# Shaping a nanobody against the toxin RelE

The target is the addiction module toxin RelE from Acidobacteriota: MPPPLKPVIWLGDSLRELKTFPAAVQDEMGFAIYLAQCRQKHVSAKPLKGLGAGVLEVVSDHRAGTFRAVYTVRFADRVYVLHAFQKKSETGVATPKADIDLIAQRLKQAAALNAQKG

The starting binder is a nanobody, numbered sequentially along its chain: QVQLVESGGGSVQAGGSLRLSCAASGNLRSFNALGWFRQAPGKEREGVAALVTRVGSTYYADSVKGRFTVSLDNAKNTVYLQMNSLKPEDTALYYCAAAKGFFPGDILDPENYDYWGQGTQVTVSA

The predicted pose of the binder on its target:
């Protein structure tokens, strides 16, 4: 019997922001998060540097810009989506400092929420 | 706009079987998930079975595991719910649903689905 899907917790405005992306981007990001729920890794998911193990980023290049979603795989029973955002017409560049700071803040929130569930 | 039309409902005695069909105006594989939901009078709509189209994985409510099977026939562009060993408590209006912008969560949560059929009645007598 396959294990049940990990629940997904969307922090801040991450779900609302992801829903503003082009449909093809939403599809790939949604699938990446689904694979995390299955304890699997999307082929395009990469560790996000500087935030410890188990934080992944998926990058989707689109004619409208470059889109990113950051979520956790470090927690055994939940996936936390920390941030979803678009970079202006810039490609291949590391996550901007403001976005890194927000992700770090939400990672602390995720850890606190996860500890409270027991 | 996508239209979903269920068929195959009806009345059956307990222990019997029914197969529900759901036809769509658009390609069902273009959706991220396809699901069957049901609502009995006075109750909330609940997830019964769902399929993730991209990988073919299926998920079931505990109350129907081993009795119901969801499947997708790409050639006929139709999703099915095979219901075996039916019980009176399976009596409900059954809905087909599709998630175009599906985001991972509870795949049996009706709030994750964007398109809905009008429903087909299933009545199981003792």
């Amino acid at each position: 019997m396959p294990p049940p899907l990990k629940p997904v917790i969307w922090l801040g405005d991450s779900l609302r922001e992801l829903k503003t992306f082009p449909a093809a981007v939403q599809d790939e990001m949604g699938f990446a998060i689904y694979l995390a729920q299955c304890r699997q890794k999307h082929v395009s998911a990469k560790p996000l540097k500087g935030l410890g193990a188990g934080v992944l980023e998926v990058v989707s290049d689109h004619r409208a810009g470059t889109f990113r979603a950051v979520y956790t795989v470090r927690f055994a029973d939940r996936v936390y989506v920390l941030h979803a955002f678009q970079k202006k017409s810039e490609t291949g560049v590391a996550t901007p400092k403001a976005d890194i700071d927000l992700i770090a803040q939400r990672l602390k929130q995720a850890a606190a929420l996860n500890a409270q569930k027991g | 706009q996508v239209q979903l039309v269920e068929s195959g409902g009806g009345s059956v005695q307990a222990g019997g079987s029914l197969r529900l069909s759901c036809a769509a105006s658009g390609n069902l594989r273009s959706f991220n998930a396809l699901g069957w939901f049901r609502q009995a009078p006075g109750k909330e709509r609940e997830g019964v079975a769902a399929l993730v189209t991209r990988v073919g994985s299926t998920y079931y409510a505990d109350s129907v595991k081993g009795r119901f099977t969801v499947s997708l026939d790409n050639a006929k562009n139709t999703v099915y719910l095979q219901m075996n060993s039916l019980k009176p408590e399976d009596t409900a209006l059954y809905y087909c649903a599709a998630a175009k912008g599906f985001f991972p969560g509870d795949i049996l949560d009706p709030e994750n689905y964007d398109y809905w059929g009008q429903g087909t009645q299933v009545t199981v007598s003792a």

The site on RelE is mostly helical. It offers the acidic pair D27 and E28, a hydrophobic stretch with F31, I33 and Y34, and the polar Q37, along with L15, the strand residue W10 and the loop residue L5. The nanobody meets it mainly through CDR2 and CDR3. Every structure and outcome here is computed, and none is measured.

## The CDR loops across the site

What happens when Y59->F in CDR2 comes with F103->Y in CDR3? The mutant ranks far worse than the start, which remains the working design. Binder Y59 lies against target L5 and Y34 and hydrogen-bonds to Y34, while binder F103 rests on target W10 and L15. One edit removes a hydroxyl and the other adds one near hydrophobic groups. Either could be costly, but the mutant cannot be placed reliably.

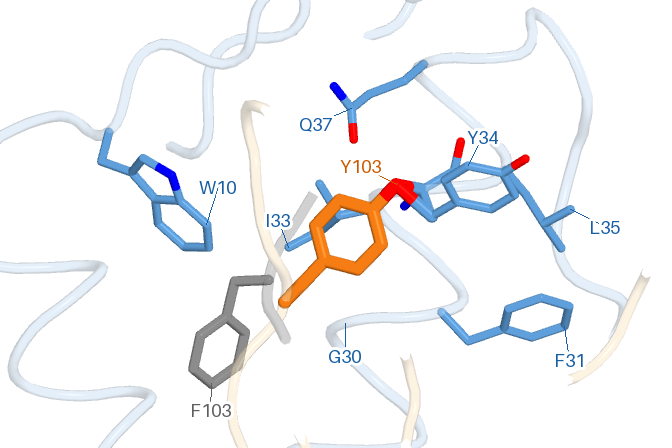
F103->Y is shown with the old side chain gray, the new one orange, and target residues including W10, I33 and Y34 blue. These views use one predicted model apiece and draw its polar contacts as dashes; a bond that most other predictions lack is treated as absent in the text.

How about N32->T in CDR1 with K100->V in CDR3? The calculation strongly disfavors the pair. Threonine keeps the hydrogen bond to target D27, and position 100 merely trades a graze of D27 for grazes of target A23 and Q26. Binder R54 even gains a salt bridge to D27, so the contacts do not explain the loss.

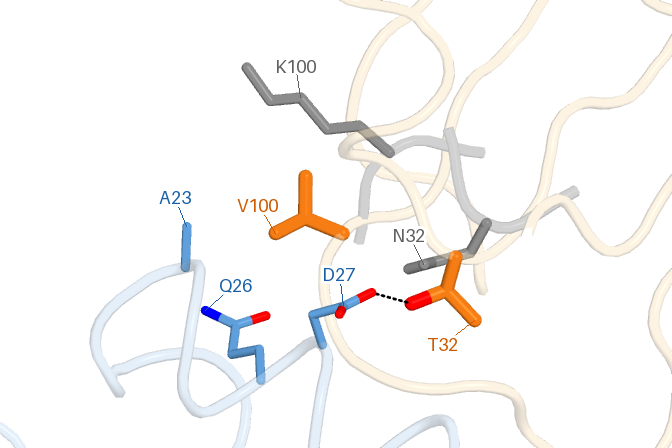
N32->T and K100->V appear with target A23, Q26 and D27.

What does P104->T do to CDR3? It is predicted to be highly deleterious. The proline sits against target I33, whereas the mutant has no dependable binding position. A polar, branched side chain may fit this hydrophobic spot poorly.

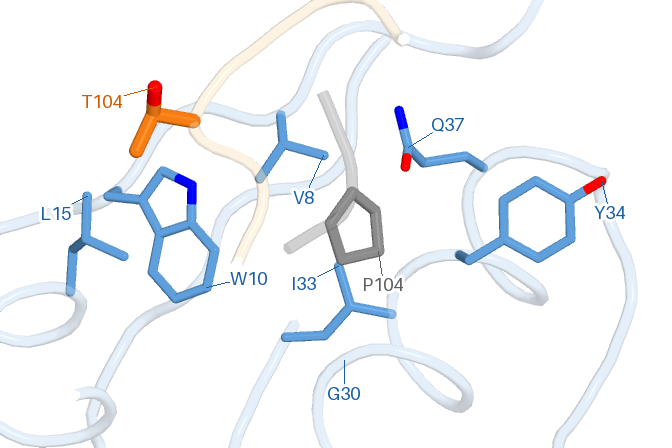
P104->T is laid onto the earlier pose, near target W10, I33 and Y34.

And if S57->N in CDR2 accompanies F103->L? The modelled interaction gets stronger, and both edits enter the working design. Serine only brushes target Y34, but the longer asparagine hydrogen-bonds to it. Leucine gives up the ring's packing on target W10 and L15, leaving faint contact with L15 and K19. The new bond is a plausible source of the gain, though neither edit is tested alone.

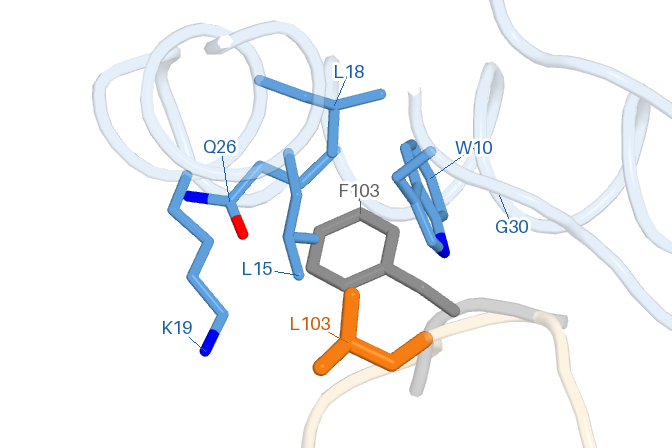
F103->L is drawn among target W10, L15, L18 and K19.

## Around target Y34 and Q37

Where do N57->L and T58->I take the design? It ranks far worse, and neither edit is kept. Leucine's side chain cannot make the hydrogen bond to target Y34, while binder T58 has no lasting target contact to lose. The missing bond is a suspect, but with no trustworthy pose, an effect of isoleucine on the loop remains possible.

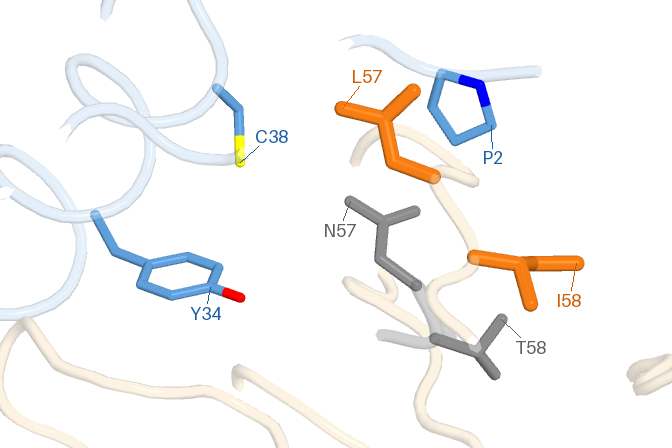
N57->L and T58->I are shown with target P2, Y34 and C38.

What follows from P104->K with G105->T? The modelled interaction gets much weaker. In the working design, P104 nestles against target W10, G30 and I33, and the G105 backbone hydrogen-bonds to target Q37. In the mutant the nanobody shifts: lysine lands near target K19, threonine has no steady contact, and binder Y59 stops packing against target Y34. Repulsion between the lysines and the lost backbone bond may both contribute.

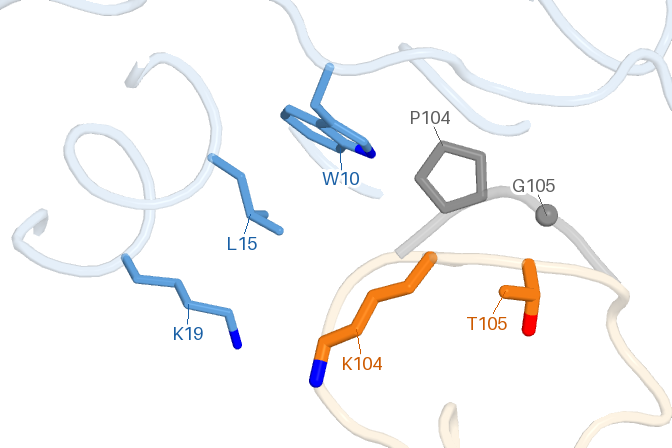
P104->K and G105->T appear near target W10, L15 and K19, with the old binder laid onto the new pose.

How does one extra carbon, V52->L in CDR2, play out? It is strongly disfavored by the calculation. Valine presses against target Y34, and with leucine no convincing complex emerges. The space probably suits a short, branched side chain, so valine stays.

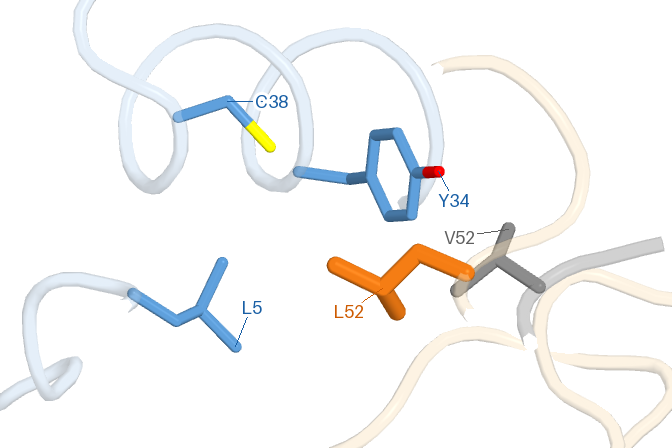
V52->L is drawn beside target L5, Y34 and C38.

## The helix from target A23 to Y34

What comes of R29->S in CDR1 with G101->R in CDR3? The pair is predicted to be beneficial and joins the working design. Binder position 29 has no consistent target contact before or after. At 101, glycine hardly reaches target D27, whereas arginine forms a salt bridge with it and lies along target A23 and Q26. Binder F102 also gains packing against D27. Arginine's reach and positive charge probably explain the gain, although the edits are not separated.

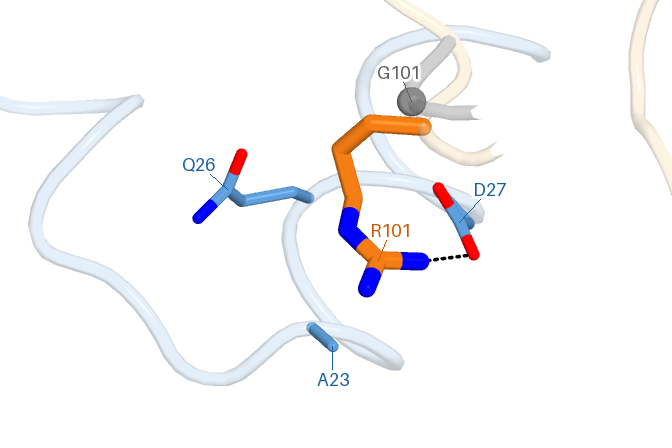
G101->R is shown with target A23, Q26 and D27.

What if a ring gives way to an acid, as in Y59->E? The modelled interaction becomes far weaker. Glutamate still meets target L5 but loses both the packing and the hydrogen bond with target Y34. Binder V55 also comes away from Y34, and binder F102 from target D27. New CDR3 contacts with target W10 and L18 do not compensate, suggesting that the tyrosine helps seat the whole interface.

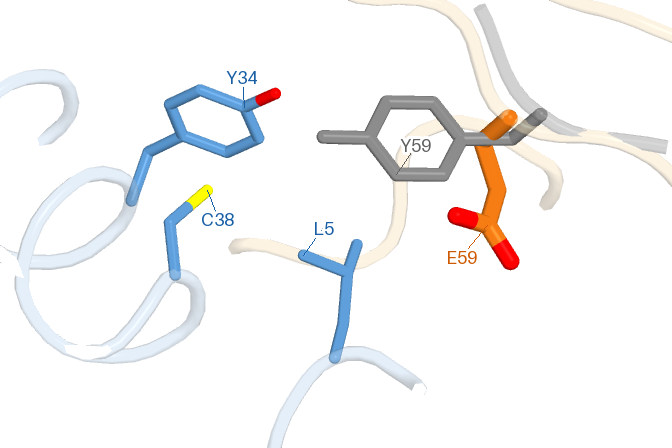
Y59->E appears beside target L5, Y34 and C38.

How does N57->Y fare alongside Y59->D? This mutant ranks far worse than the working design. Both original residues hydrogen-bond to target Y34, and aspartate lacks the ring that covers target L5 and Y34. The mutant's placement is uncertain, but a tyrosine at 57 apparently cannot make up for what is removed.

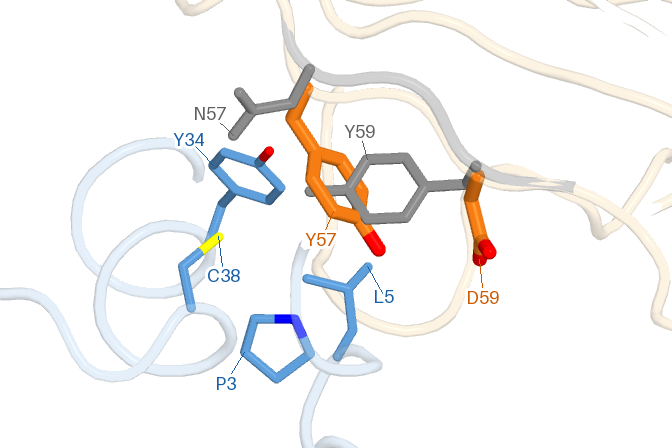
N57->Y and Y59->D are laid onto the earlier pose, near target P3, L5, Y34 and C38.

What about introducing two aromatic rings, V55->Y and P104->H? The predicted effect is severely deleterious. Binder V55 fits against target F31 and Y34, and binder P104 against target W10, G30, I33 and Y34. Larger side chains may crowd these spots, though no reliable pose is available to show it, and either edit could be responsible.

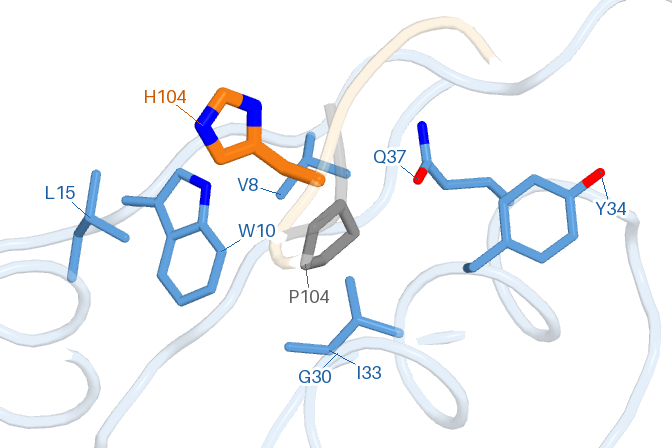
P104->H is drawn among target W10, G30, I33 and Y34.

## CDR3 between the helices and the strand

What difference does the hydroxyl of F102->Y make? The mutant ranks worse and is set aside. Phenylalanine lies across target D27, G30, F31 and Y34, with its backbone hydrogen-bonded to D27. Tyrosine retains only G30 and Y34, and binder R101 loses its salt bridge to D27 and its packing on target A23. Accommodating the hydroxyl seems to disturb this stretch of loop.

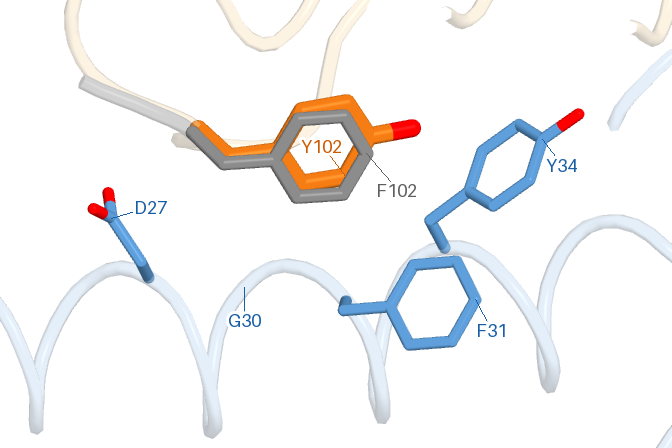
F102->Y is shown with target D27, G30, F31 and Y34.

Where does G105->Y with I107->N lead? The calculation disfavors it heavily. Tyrosine reaches target V8 and W10, but the backbone bond to target Q37 disappears and binder P104 leaves W10. Position 107 swaps a light touch on target L5 for one on Y34. The new ring may displace the loop from a better position.

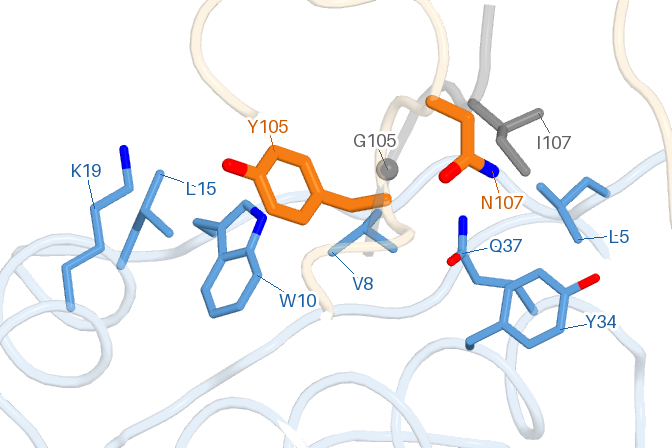
G105->Y and I107->N appear with target L5, V8, W10, Y34 and Q37.

And when G105->Y is paired with R101->T? The modelled interaction is weaker than the working design's. Threonine only skims target Q26, giving up arginine's packing and its salt bridge to target D27. Tyrosine now rests on target L15, again without the bond to Q37. Either loss could account for the result.

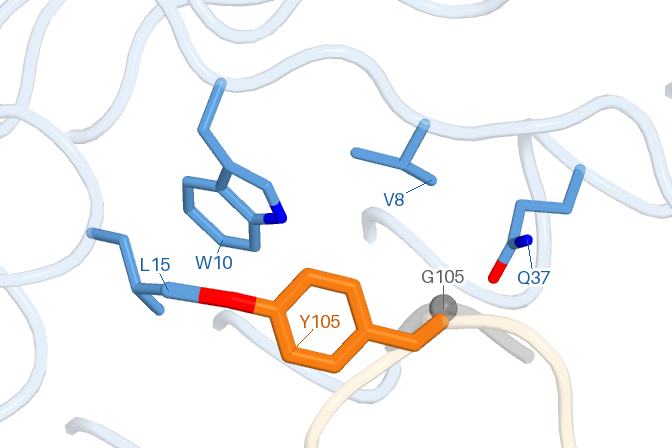
G105->Y is drawn near target V8, W10, L15 and Q37.

What happens when P104->G removes a side chain altogether? The calculation favors the edit, and it is carried forward. Proline's packing gives way to glancing contacts with target V8, G30, I33 and Q37, and binder F102 loses its hold on target D27 and G30. In exchange, binder R101 hydrogen-bonds to target Q26 and packs against D27, while binder L103 settles on target L18. Glycine's small size and flexibility may let its neighbors fit better.

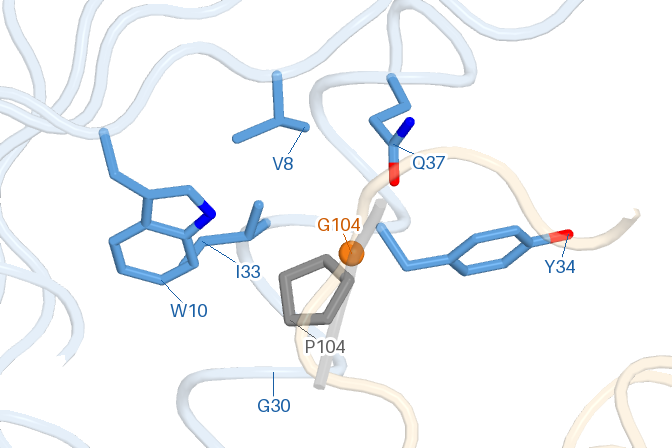
P104->G is shown among target V8, G30, I33 and Q37.

## The whole interface

The best design combines R29->S, S57->N, G101->R, F103->L and P104->G. It ranks far better than the start, and its interface is predicted with confidence.

Its sequence is: QVQLVESGGGSVQAGGSLRLSCAASGNLSSFNALGWFRQAPGKEREGVAALVTRVGNTYYADSVKGRFTVSLDNAKNTVYLQMNSLKPEDTALYYCAAAKRFLGGDILDPENYDYWGQGTQVTVSA

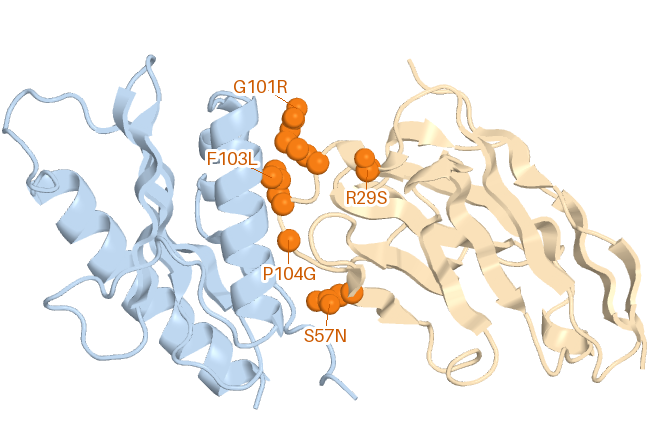
The final complex has the target pale blue, the binder pale orange, and the side chains that differ from the start as orange spheres.

So what does RelE want from a binder? The predictions favor surrounding target Y34 with CDR2: compact valines at 52 and 55, a hydrogen-bonding asparagine at 57, and a tyrosine at 59 that also covers target L5. Single edits support V52 and Y59 most directly. Binder R54 pairs with target E28, though it is never varied.

In CDR3, they favor a long, positive side chain at 101 for target Q26 and D27, phenylalanine at 102, and glycines at 104 and 105, with the backbone of 105 bonded to target Q37. Leucine at 103 is compatible with the patch around target L18. The evidence at 55, 57, 101, 103 and 105 comes only from paired edits.

The calculations argue against a longer side chain at 52, an acid at 59, a hydroxyl on the ring at 102, and polar or bulky side chains at 104 and probably 105. New contacts alone do not ensure a predicted gain, and a residue that hardly touches the target can still help its neighbors reach it.